# Reading a nanobody interface one side chain at a time

The target was a YCII-related domain-containing protein from Dickeya.

Target sequence: MLHAITLEYSSTKHELEKHIDAHKKWLADNIKQGRVVFAGPLEDGTGGFILAYASDSAAVTAALSDDPFVNLGLVRVDIKTIEPAICSGHFYAGWAGDAKAL

Starting nanobody (VHH), numbered sequentially along the chain: ELQLVESGGGLVQAGGSLTVSCAASGSIQNFNSVGWSRQAPGKERELVAEIFMFDYIYYADTVKGRFTISRDNAKNTLYLQMNSLKPEDTAMYYCAAIYYDEERRKKTIYWGQGTQVTVSG

A model of the two together, with the target as the first chain:
Amino acid sequence: MLHAITLEYSSTKHELEKHIDAHKKWLADNIKQGRVVFAGPLEDGTGGFILAYASDSAAVTAALSDDPFVNLGLVRVDIKTIEPAICSGHFYAGWAGDAKAL
Amino acid sequence: ELQLVESGGGLVQAGGSLTVSCAASGSIQNFNSVGWSRQAPGKERELVAEIFMFDYIYYADTVKGRFTISRDNAKNTLYLQMNSLKPEDTAMYYCAAIYYDEERRKKTIYWGQGTQVTVSG
Repeated sequence: MLHAITLEYSSTKHELEKHIDAHKKWLADNIKQGRVVFAGPLEDGTGGFILAYASDSAAVTAALSDDPFVNLGLVRVDIKTIEPAICSGHFYAGWAGDAKAL
Repeated sequence: ELQLVESGGGLVQAGGSLTVSCAASGSIQNFNSVGWSRQAPGKERELVAEIFMFDYIYYADTVKGRFTISRDNAKNTLYLQMNSLKPEDTAMYYCAAIYYDEERRKKTIYWGQGTQVTVSG
């Protein structure tokens, strides 16, 4: 399954900056482990977005609790879990679940 | 109320270089993003470059490798260095700043008046 995660800022830039390096390391580790597909800032400036891959949504929730942005309450977290149904033929099949490539 | 004033536009030959500046009336250091958009005659305004929080930077594909966005927080000034200019870069260039009040969950966008860049071929 894919997990669309929004991290909305709920603290000041000053507070977030104290933990940005640890947050970036958490992202990098989870990308290397195959749990995070990509991450980036939201265009409207209100926070960041993470696309995660896991068969178990509890594993995603546990991994997020290790992110200092999350465990220190510096962001509001929204998670939408998606069973992929259709995908582009260019989308990596390992993330697509049982989706039909078109 | 934050005010943004662009300057440095003008006429330049194709292949030339130009830097446009945006002076802010107050601190832009704590803004969630700052950036440049442009509007050519008869076209929609388009995002050119943007600096997000933590210094993530976006460039439009049409300007990648040619344009560089930067800021000087001490001077409250945003810059766009434009190299290898093409006639297609002719537009009014606007700076913008986005502030997100995380307590009120309110986004505010500030726009400048624009500066004209004309690239003759």

Every structure and binding outcome described here was predicted by computer, and none was measured.

## CDR2 and position 100 of CDR3

Round 1 made the substitution M53R in the binder's CDR2, and computed binding went down sharply. In the parent, meaning the best design so far, M53 lay against the target's Y9 and K13. The variant could not be placed reliably on the target. A plausible reason is that arginine brought a positive charge next to a lysine, where methionine had offered a flexible, nonpolar surface.

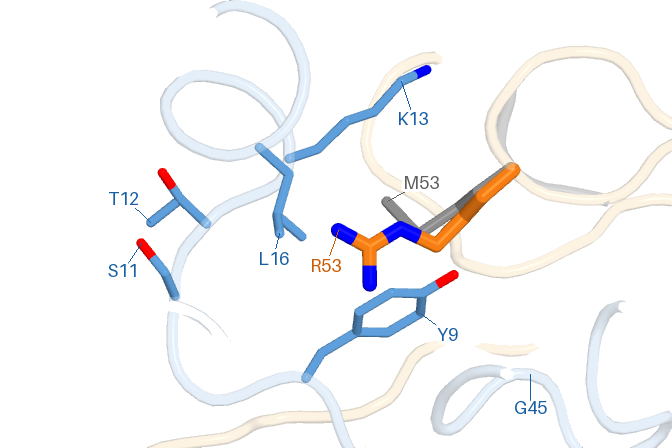
M53R laid onto the parent's pose near target Y9, K13 and L16, with the old side chain gray, the new one orange and target residues blue. Throughout, dashed lines are the polar contacts of just the one model drawn; a bond that most other predictions lack is treated as absent in the text.

In round 2, Y56A had a strongly negative predicted effect. This CDR2 tyrosine had rested on the target's P41, and without it the prediction settled on no clear binding arrangement. Aromatic rings pair well with the ring of proline, and alanine's methyl group was probably too small to cover it.

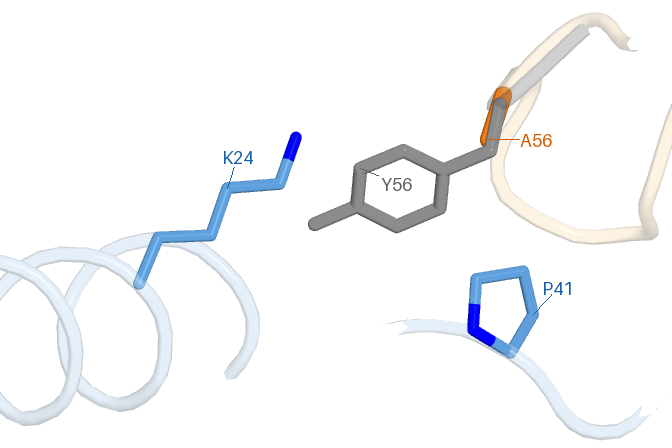
Y56A laid onto the parent's pose, with target K24 and P41.

Round 3 moved to CDR3 with Y100T, which came out far behind in the prediction. The binder's Y100 had hydrogen-bonded to the target's E8 while pressing against both E8 and T46. Threonine also has a hydroxyl, but holds it much closer to the backbone and has no ring. That loss of reach and surface may explain why the modelled complex became uncertain.

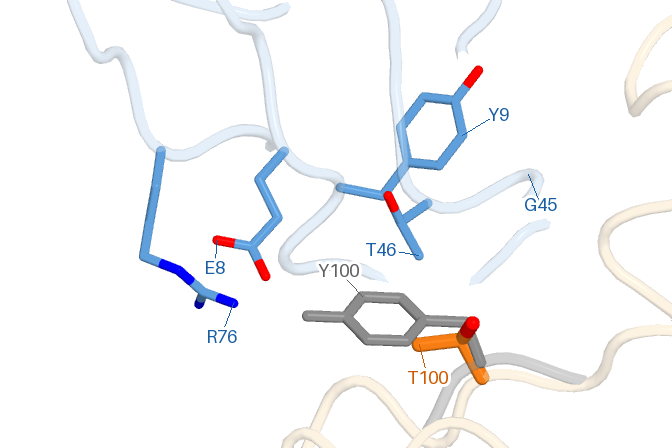
Y100T beside target E8, T46 and R76.

Round 4 combined F54Y/Y100R, and the variant was predicted to bind far more weakly. The parent's F54, in CDR2, sat among the target's Y9, L16, E17 and I20, a largely hydrophobic patch where an added hydroxyl could be costly to bury. Arginine at binder position 100 might in principle have paired with the target's E8, but no dependable complex emerged. Either substitution could have been responsible.

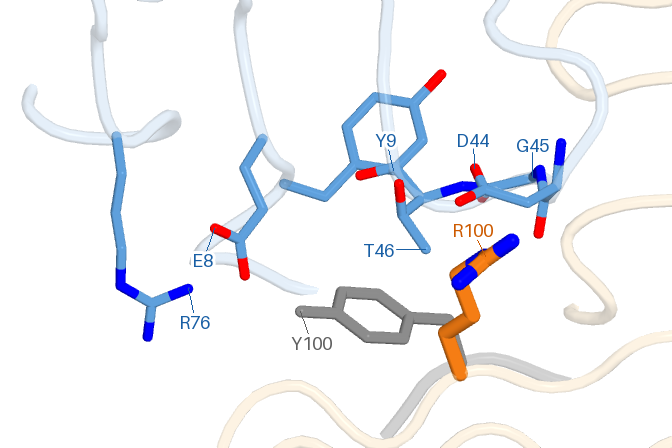
Y100R laid onto the parent's pose, near target E8, T46 and R76.

N30D/F54L, in round 5, was computed to be highly unfavorable. N30, in the binder's CDR1, had only grazed the target's K13, whereas F54 was well embedded in the interface. Leucine kept position 54 hydrophobic but gave up the broad aromatic face, perhaps leaving the patch poorly filled. With two changes and an unresolved binding mode, that remained a guess.

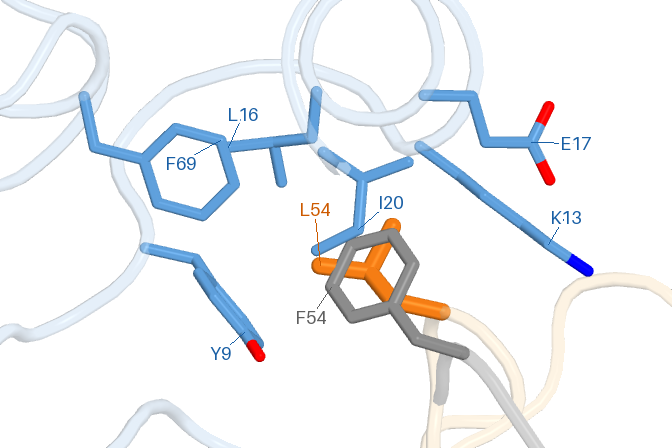
F54L among target Y9, L16, E17 and I20.

Round 6 changed all three binder loops with N32S/Y56W/Y100H, and computed binding went down. The parent's N32 had nestled against the target's G45 and hydrogen-bonded to its backbone, which a shorter serine might struggle to reach. The other two substitutions kept rings at the positions that had faced the target's P41 and E8. The setback was smaller than the earlier ones, but the variant's placement was too doubtful to show why.

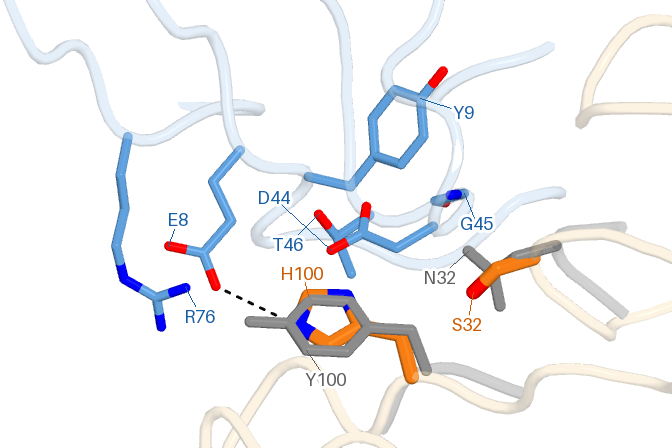
Y100H and N32S near target E8, G45 and T46.

For E50H/Y100Q in round 7, the predicted effect was large and negative. The binder's E50, in CDR2, lay close to the target's E43, so histidine removed a potential repulsion between acids. Glutamine, meanwhile, removed the ring that had met the target's E8 and T46. No convincing complex was found, and any benefit at position 50 could not be separated from the change at 100.

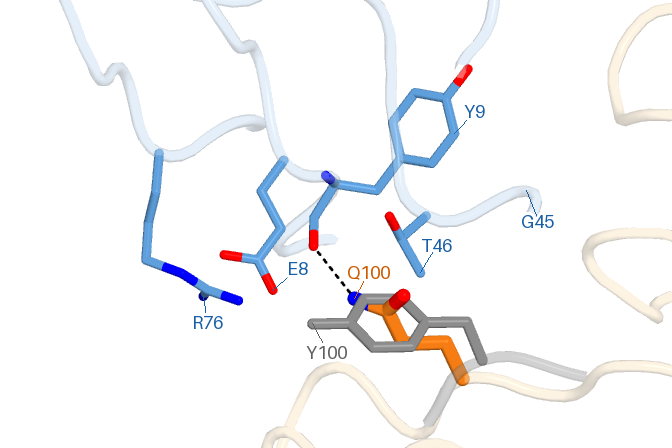
Y100Q with target E8, G45 and T46.

## CDR3 and the aromatic residues of CDR2

Round 8 introduced E102P in CDR3, and the variant was predicted to bind more tightly. The glutamate had run along the target's loop residues S10, S11 and T12, with a backbone hydrogen bond to the target's R76. Proline kept that bond and the contacts with both serines, losing only T12. The contacts alone did not explain the gain, though proline restricts the backbone and may have held CDR3 in a suitable shape. The E102P variant became the parent.

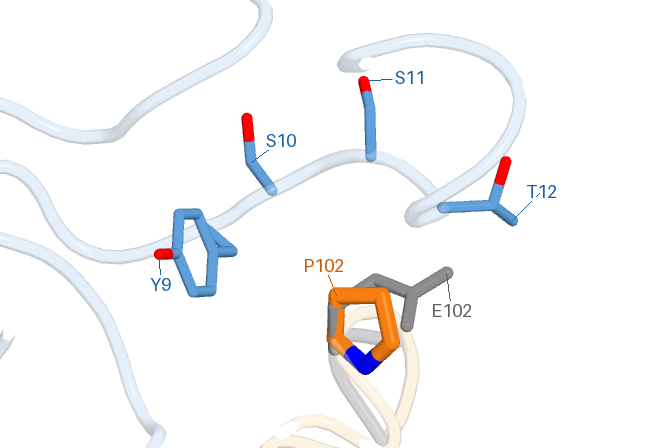
E102P along target S10, S11 and T12.

In round 9, Y56H/Y100L fell far behind the new parent in the prediction. In that parent, Y56 touched the target's K24 as well as P41, and Y100 still bonded to the target's E8. Histidine offered a smaller, more polar ring, and leucine's side chain could form no hydrogen bond. Either or both may have left the binder without a well-defined position.

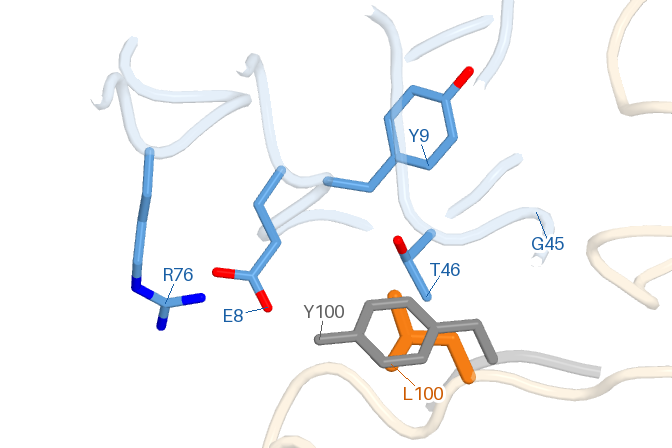
Y100L facing target E8 and T46.

Round 10 tested R105Y in CDR3, and computed binding dropped steeply. The binder's R105 had formed a salt bridge with the target's E8 and leaned on the target's R76, despite their shared positive charge. Tyrosine removed that repulsion, yet the complex could no longer be modelled with confidence. The salt bridge was probably worth more than the repulsion cost, and a rigid ring may also have fitted poorly.

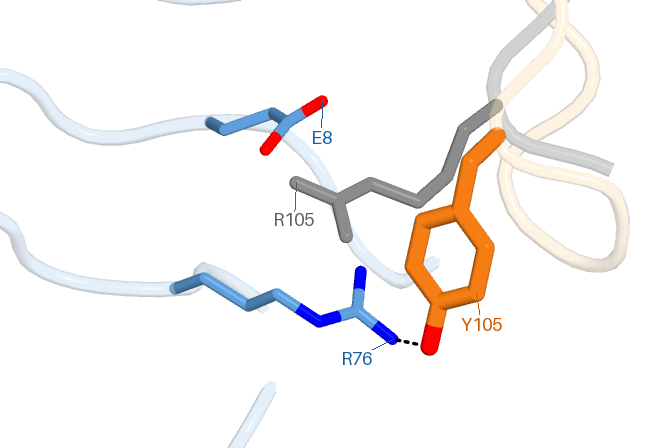
R105Y with target E8 and R76.

Y56W on its own, in round 11, left computed binding about unchanged. Tryptophan stayed on the target's P41 but no longer met K24. Elsewhere, binder L47 lost touch with target E43, and binder F54 with target Y9. Set against the alanine result, this suggested that a large ring over the proline mattered more than tyrosine specifically. The parent kept Y56.

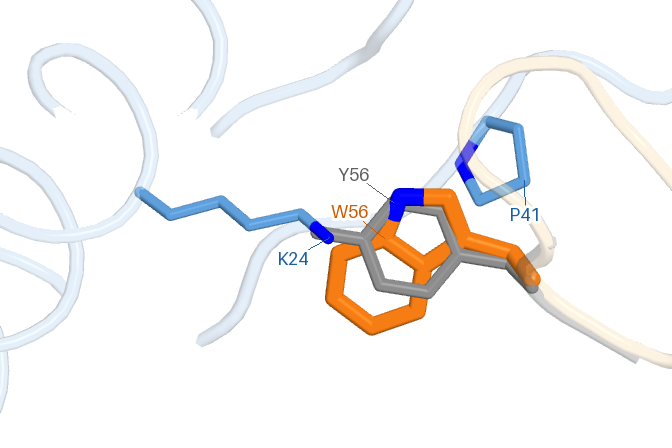
Y56W next to target K24 and P41.

Round 12 tried Y100R alone, which was computed to be very unfavorable. The tyrosine's contacts with the target's E8 and T46 gave way to an uncertain binding mode. A charge opposite to that of E8 was evidently not enough, possibly because arginine lacked the ring's shape or because the target's R76 was also nearby.

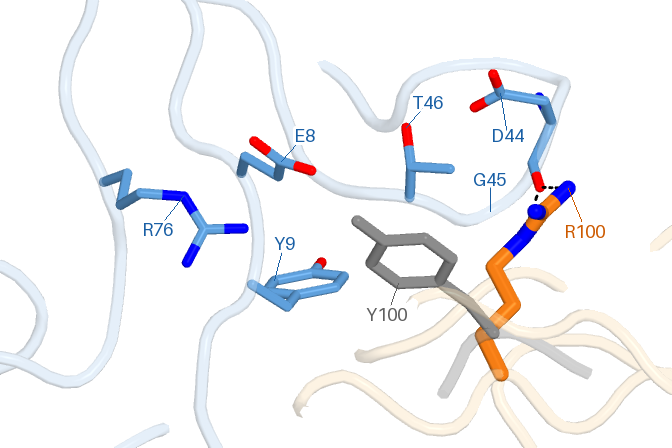
Y100R near target E8, D44, T46 and R76.

With Y100S in round 13, the design was predicted to bind more weakly. Serine lost the hydrogen bond and the packing with the target's E8, and only brushed T46. The binder's K107 gained a salt bridge to the target's D44, which may have cushioned the loss. Threonine had fared worse, but on a different parent, so the two small residues were not directly comparable.

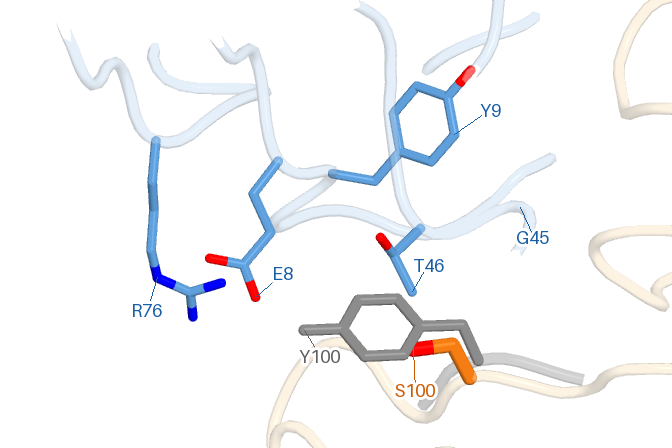
Y100S beside target E8, G45 and T46.

Round 14 brought together Q29R/F54W/R105D, with a strongly negative predicted effect. The variant gave no trustworthy complex, and each substitution was a suspect. Q29, in CDR1, had made a backbone hydrogen bond with the target's K13, which arginine could repel. Tryptophan may have crowded the site of F54, which in this parent also included the target's F69. Aspartate at 105 replaced the salt-bridge partner of the target's E8 with another acid.

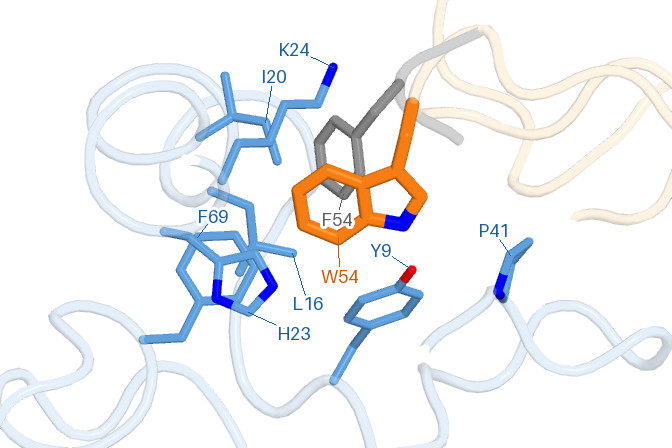
F54W laid onto the parent's pose, among target Y9, L16, I20 and F69.

R105M came out behind in the prediction for round 15. Methionine still lay against the target's R76, now without a like charge, but it could not form the salt bridge to the target's E8. This supported the idea that the bridge was valuable. The penalty was milder than with tyrosine, perhaps because a long, flexible chain better imitated arginine's shape.

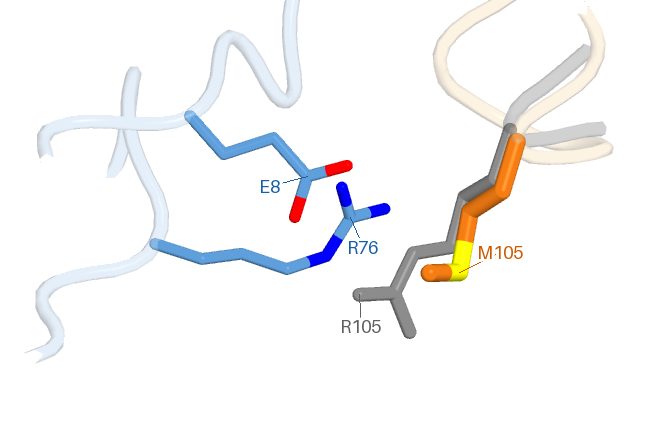
R105M alongside target E8 and R76.

## CDR1 and positions 52 and 53 of CDR2

Round 16 made the substitution F52L in CDR2, and computed binding went up. Phenylalanine had contacted the target's P41 and E43, while leucine in this model kept only P41. Farther away, binder K107 formed a salt bridge with target D44, and binder F54 lost contact with target F69. The smaller side chain may have let the binder settle differently against the acidic loop. F52L was carried forward with E102P.

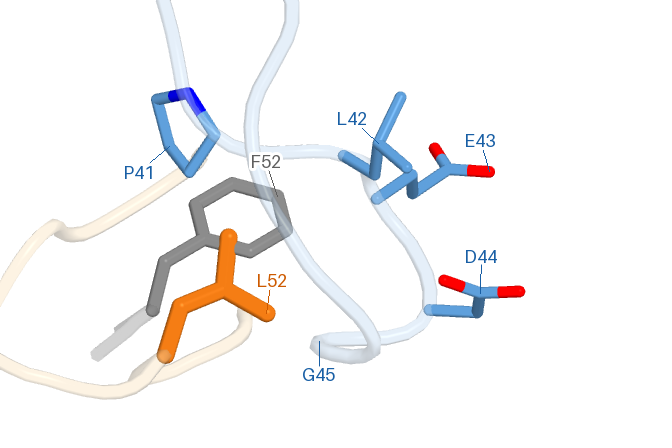
F52L near target P41, E43 and D44.

In round 17, the CDR1 substitutions Q29D/N30D/S33V were computed to be favorable. D29 retained the backbone hydrogen bond with the target's K13 and added a salt bridge to it, although it also sat near the target's negatively charged E17. D30 made no lasting contact, where asparagine had skimmed K13. V33 lightly touched the target's E43, D44 and G45, which serine had not consistently reached.

Elsewhere, binder F31 gained a backbone hydrogen bond to target K13, binder F54 regained target F69, and binder L47 lost target E43. Better engagement of the lysine was a reasonable explanation, but no substitution was tested alone. All three passed into the parent.

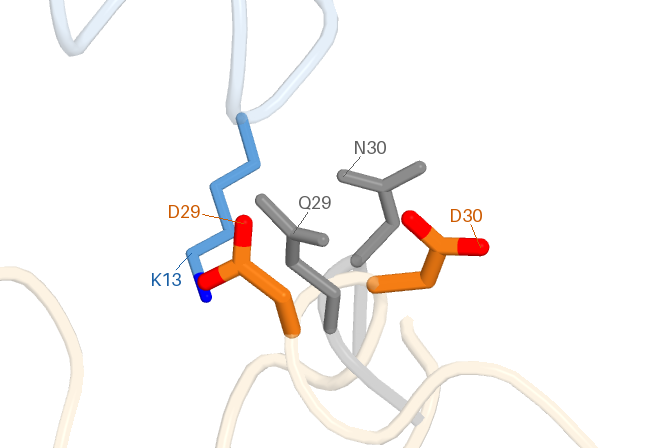
Q29D and N30D with target K13.

Round 18 paired F31Y/I109H, and the variant came out ahead in the prediction. In CDR1, Y31 kept the backbone hydrogen bond to the target's K13. In CDR3, neither isoleucine nor histidine at 109 held a steady contact with the target. The visible gain was indirect, as binder K107 came to rest against target T46. The contacts did not reveal which substitution helped or how, and both were retained.

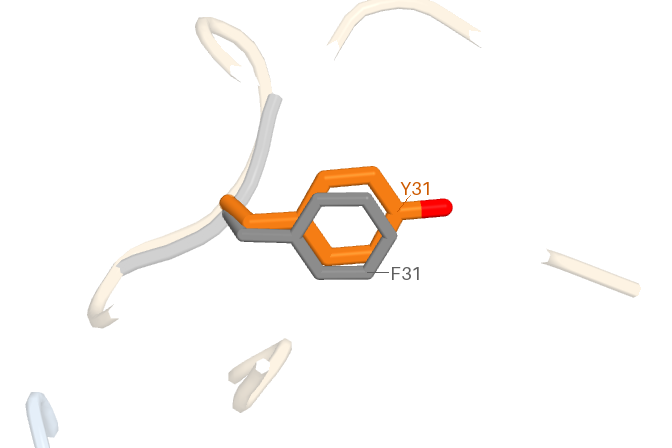
F31Y, with no target residue close enough to be drawn.

For M53V in round 19, the predicted effect was negative. Valine kept the contact with the target's Y9 but lost the one with K13. Binder E50 also stopped pressing against target E43, and binder Y56 against target K24. Together with the arginine result, this suggested that position 53 needed both length and a lack of positive charge. Methionine stayed.

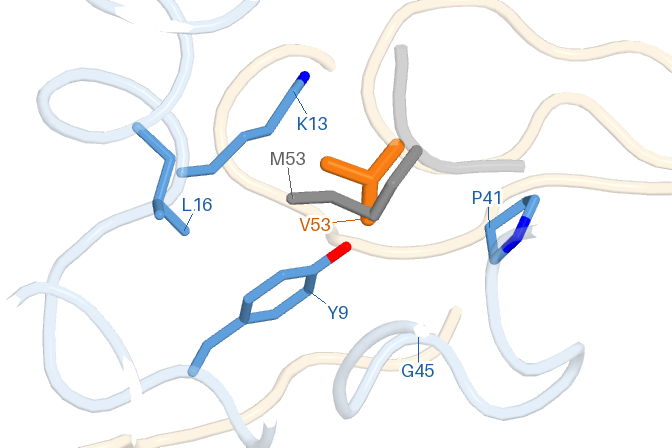
M53V near target Y9, K13 and L16.

## The interface as a whole

The best design overall was the variant from round 18, carrying Q29D/N30D/F31Y/S33V/F52L/E102P/I109H. It was predicted to bind far more tightly than the starting nanobody, and its interface was modelled with confidence.

Final sequence: ELQLVESGGGLVQAGGSLTVSCAASGSIDDYNVVGWSRQAPGKERELVAEILMFDYIYYADTVKGRFTISRDNAKNTLYLQMNSLKPEDTAMYYCAAIYYDPERRKKTHYWGQGTQVTVSG

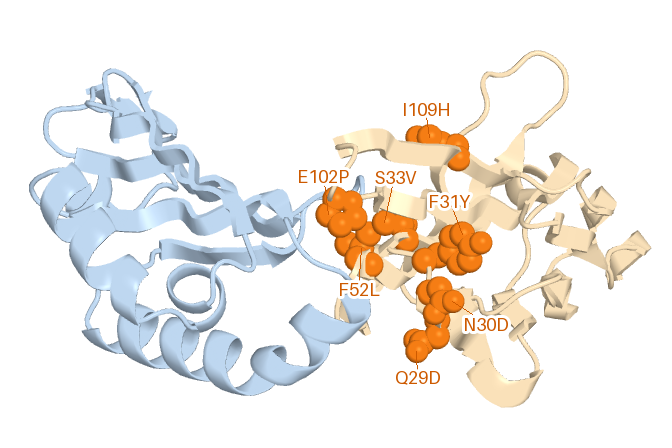
The whole final complex, with the target pale blue, the binder pale orange and the side chains that differ from the start as orange spheres.

The predictions favored a binder with a nonpolar CDR2 surface. F54 covered the target's Y9 and its helical residues L16, E17, I20 and F69, although alternatives to this phenylalanine were only tried alongside other changes. Binder position 53 did best with a long, uncharged methionine spanning the target's Y9 and K13. Over the target's P41, the models preferred leucine to phenylalanine at binder position 52, and a large aromatic ring, tyrosine or tryptophan, at 56.

In CDR3, they favored specific partners for the target's E8: a tyrosine at 100 that could both pack and hydrogen-bond, and an arginine at 105 for the salt bridge. Proline at 102 suited the stretch beside the target's S10 and S11. The binder's K107 paired with the target's D44 and its N32 bonded to the backbone of the target's G45, but the importance of neither was isolated. In CDR1, the favored combination included an acid at 29 facing the target's K13.

The predictions argued against placing a positive charge or a short side chain at 53, stripping the ring from 56, or giving up the arginine at 105. Most consistently, they argued for keeping Y100, since every variant that replaced it, alone or in combination, was computed to bind more weakly than its parent.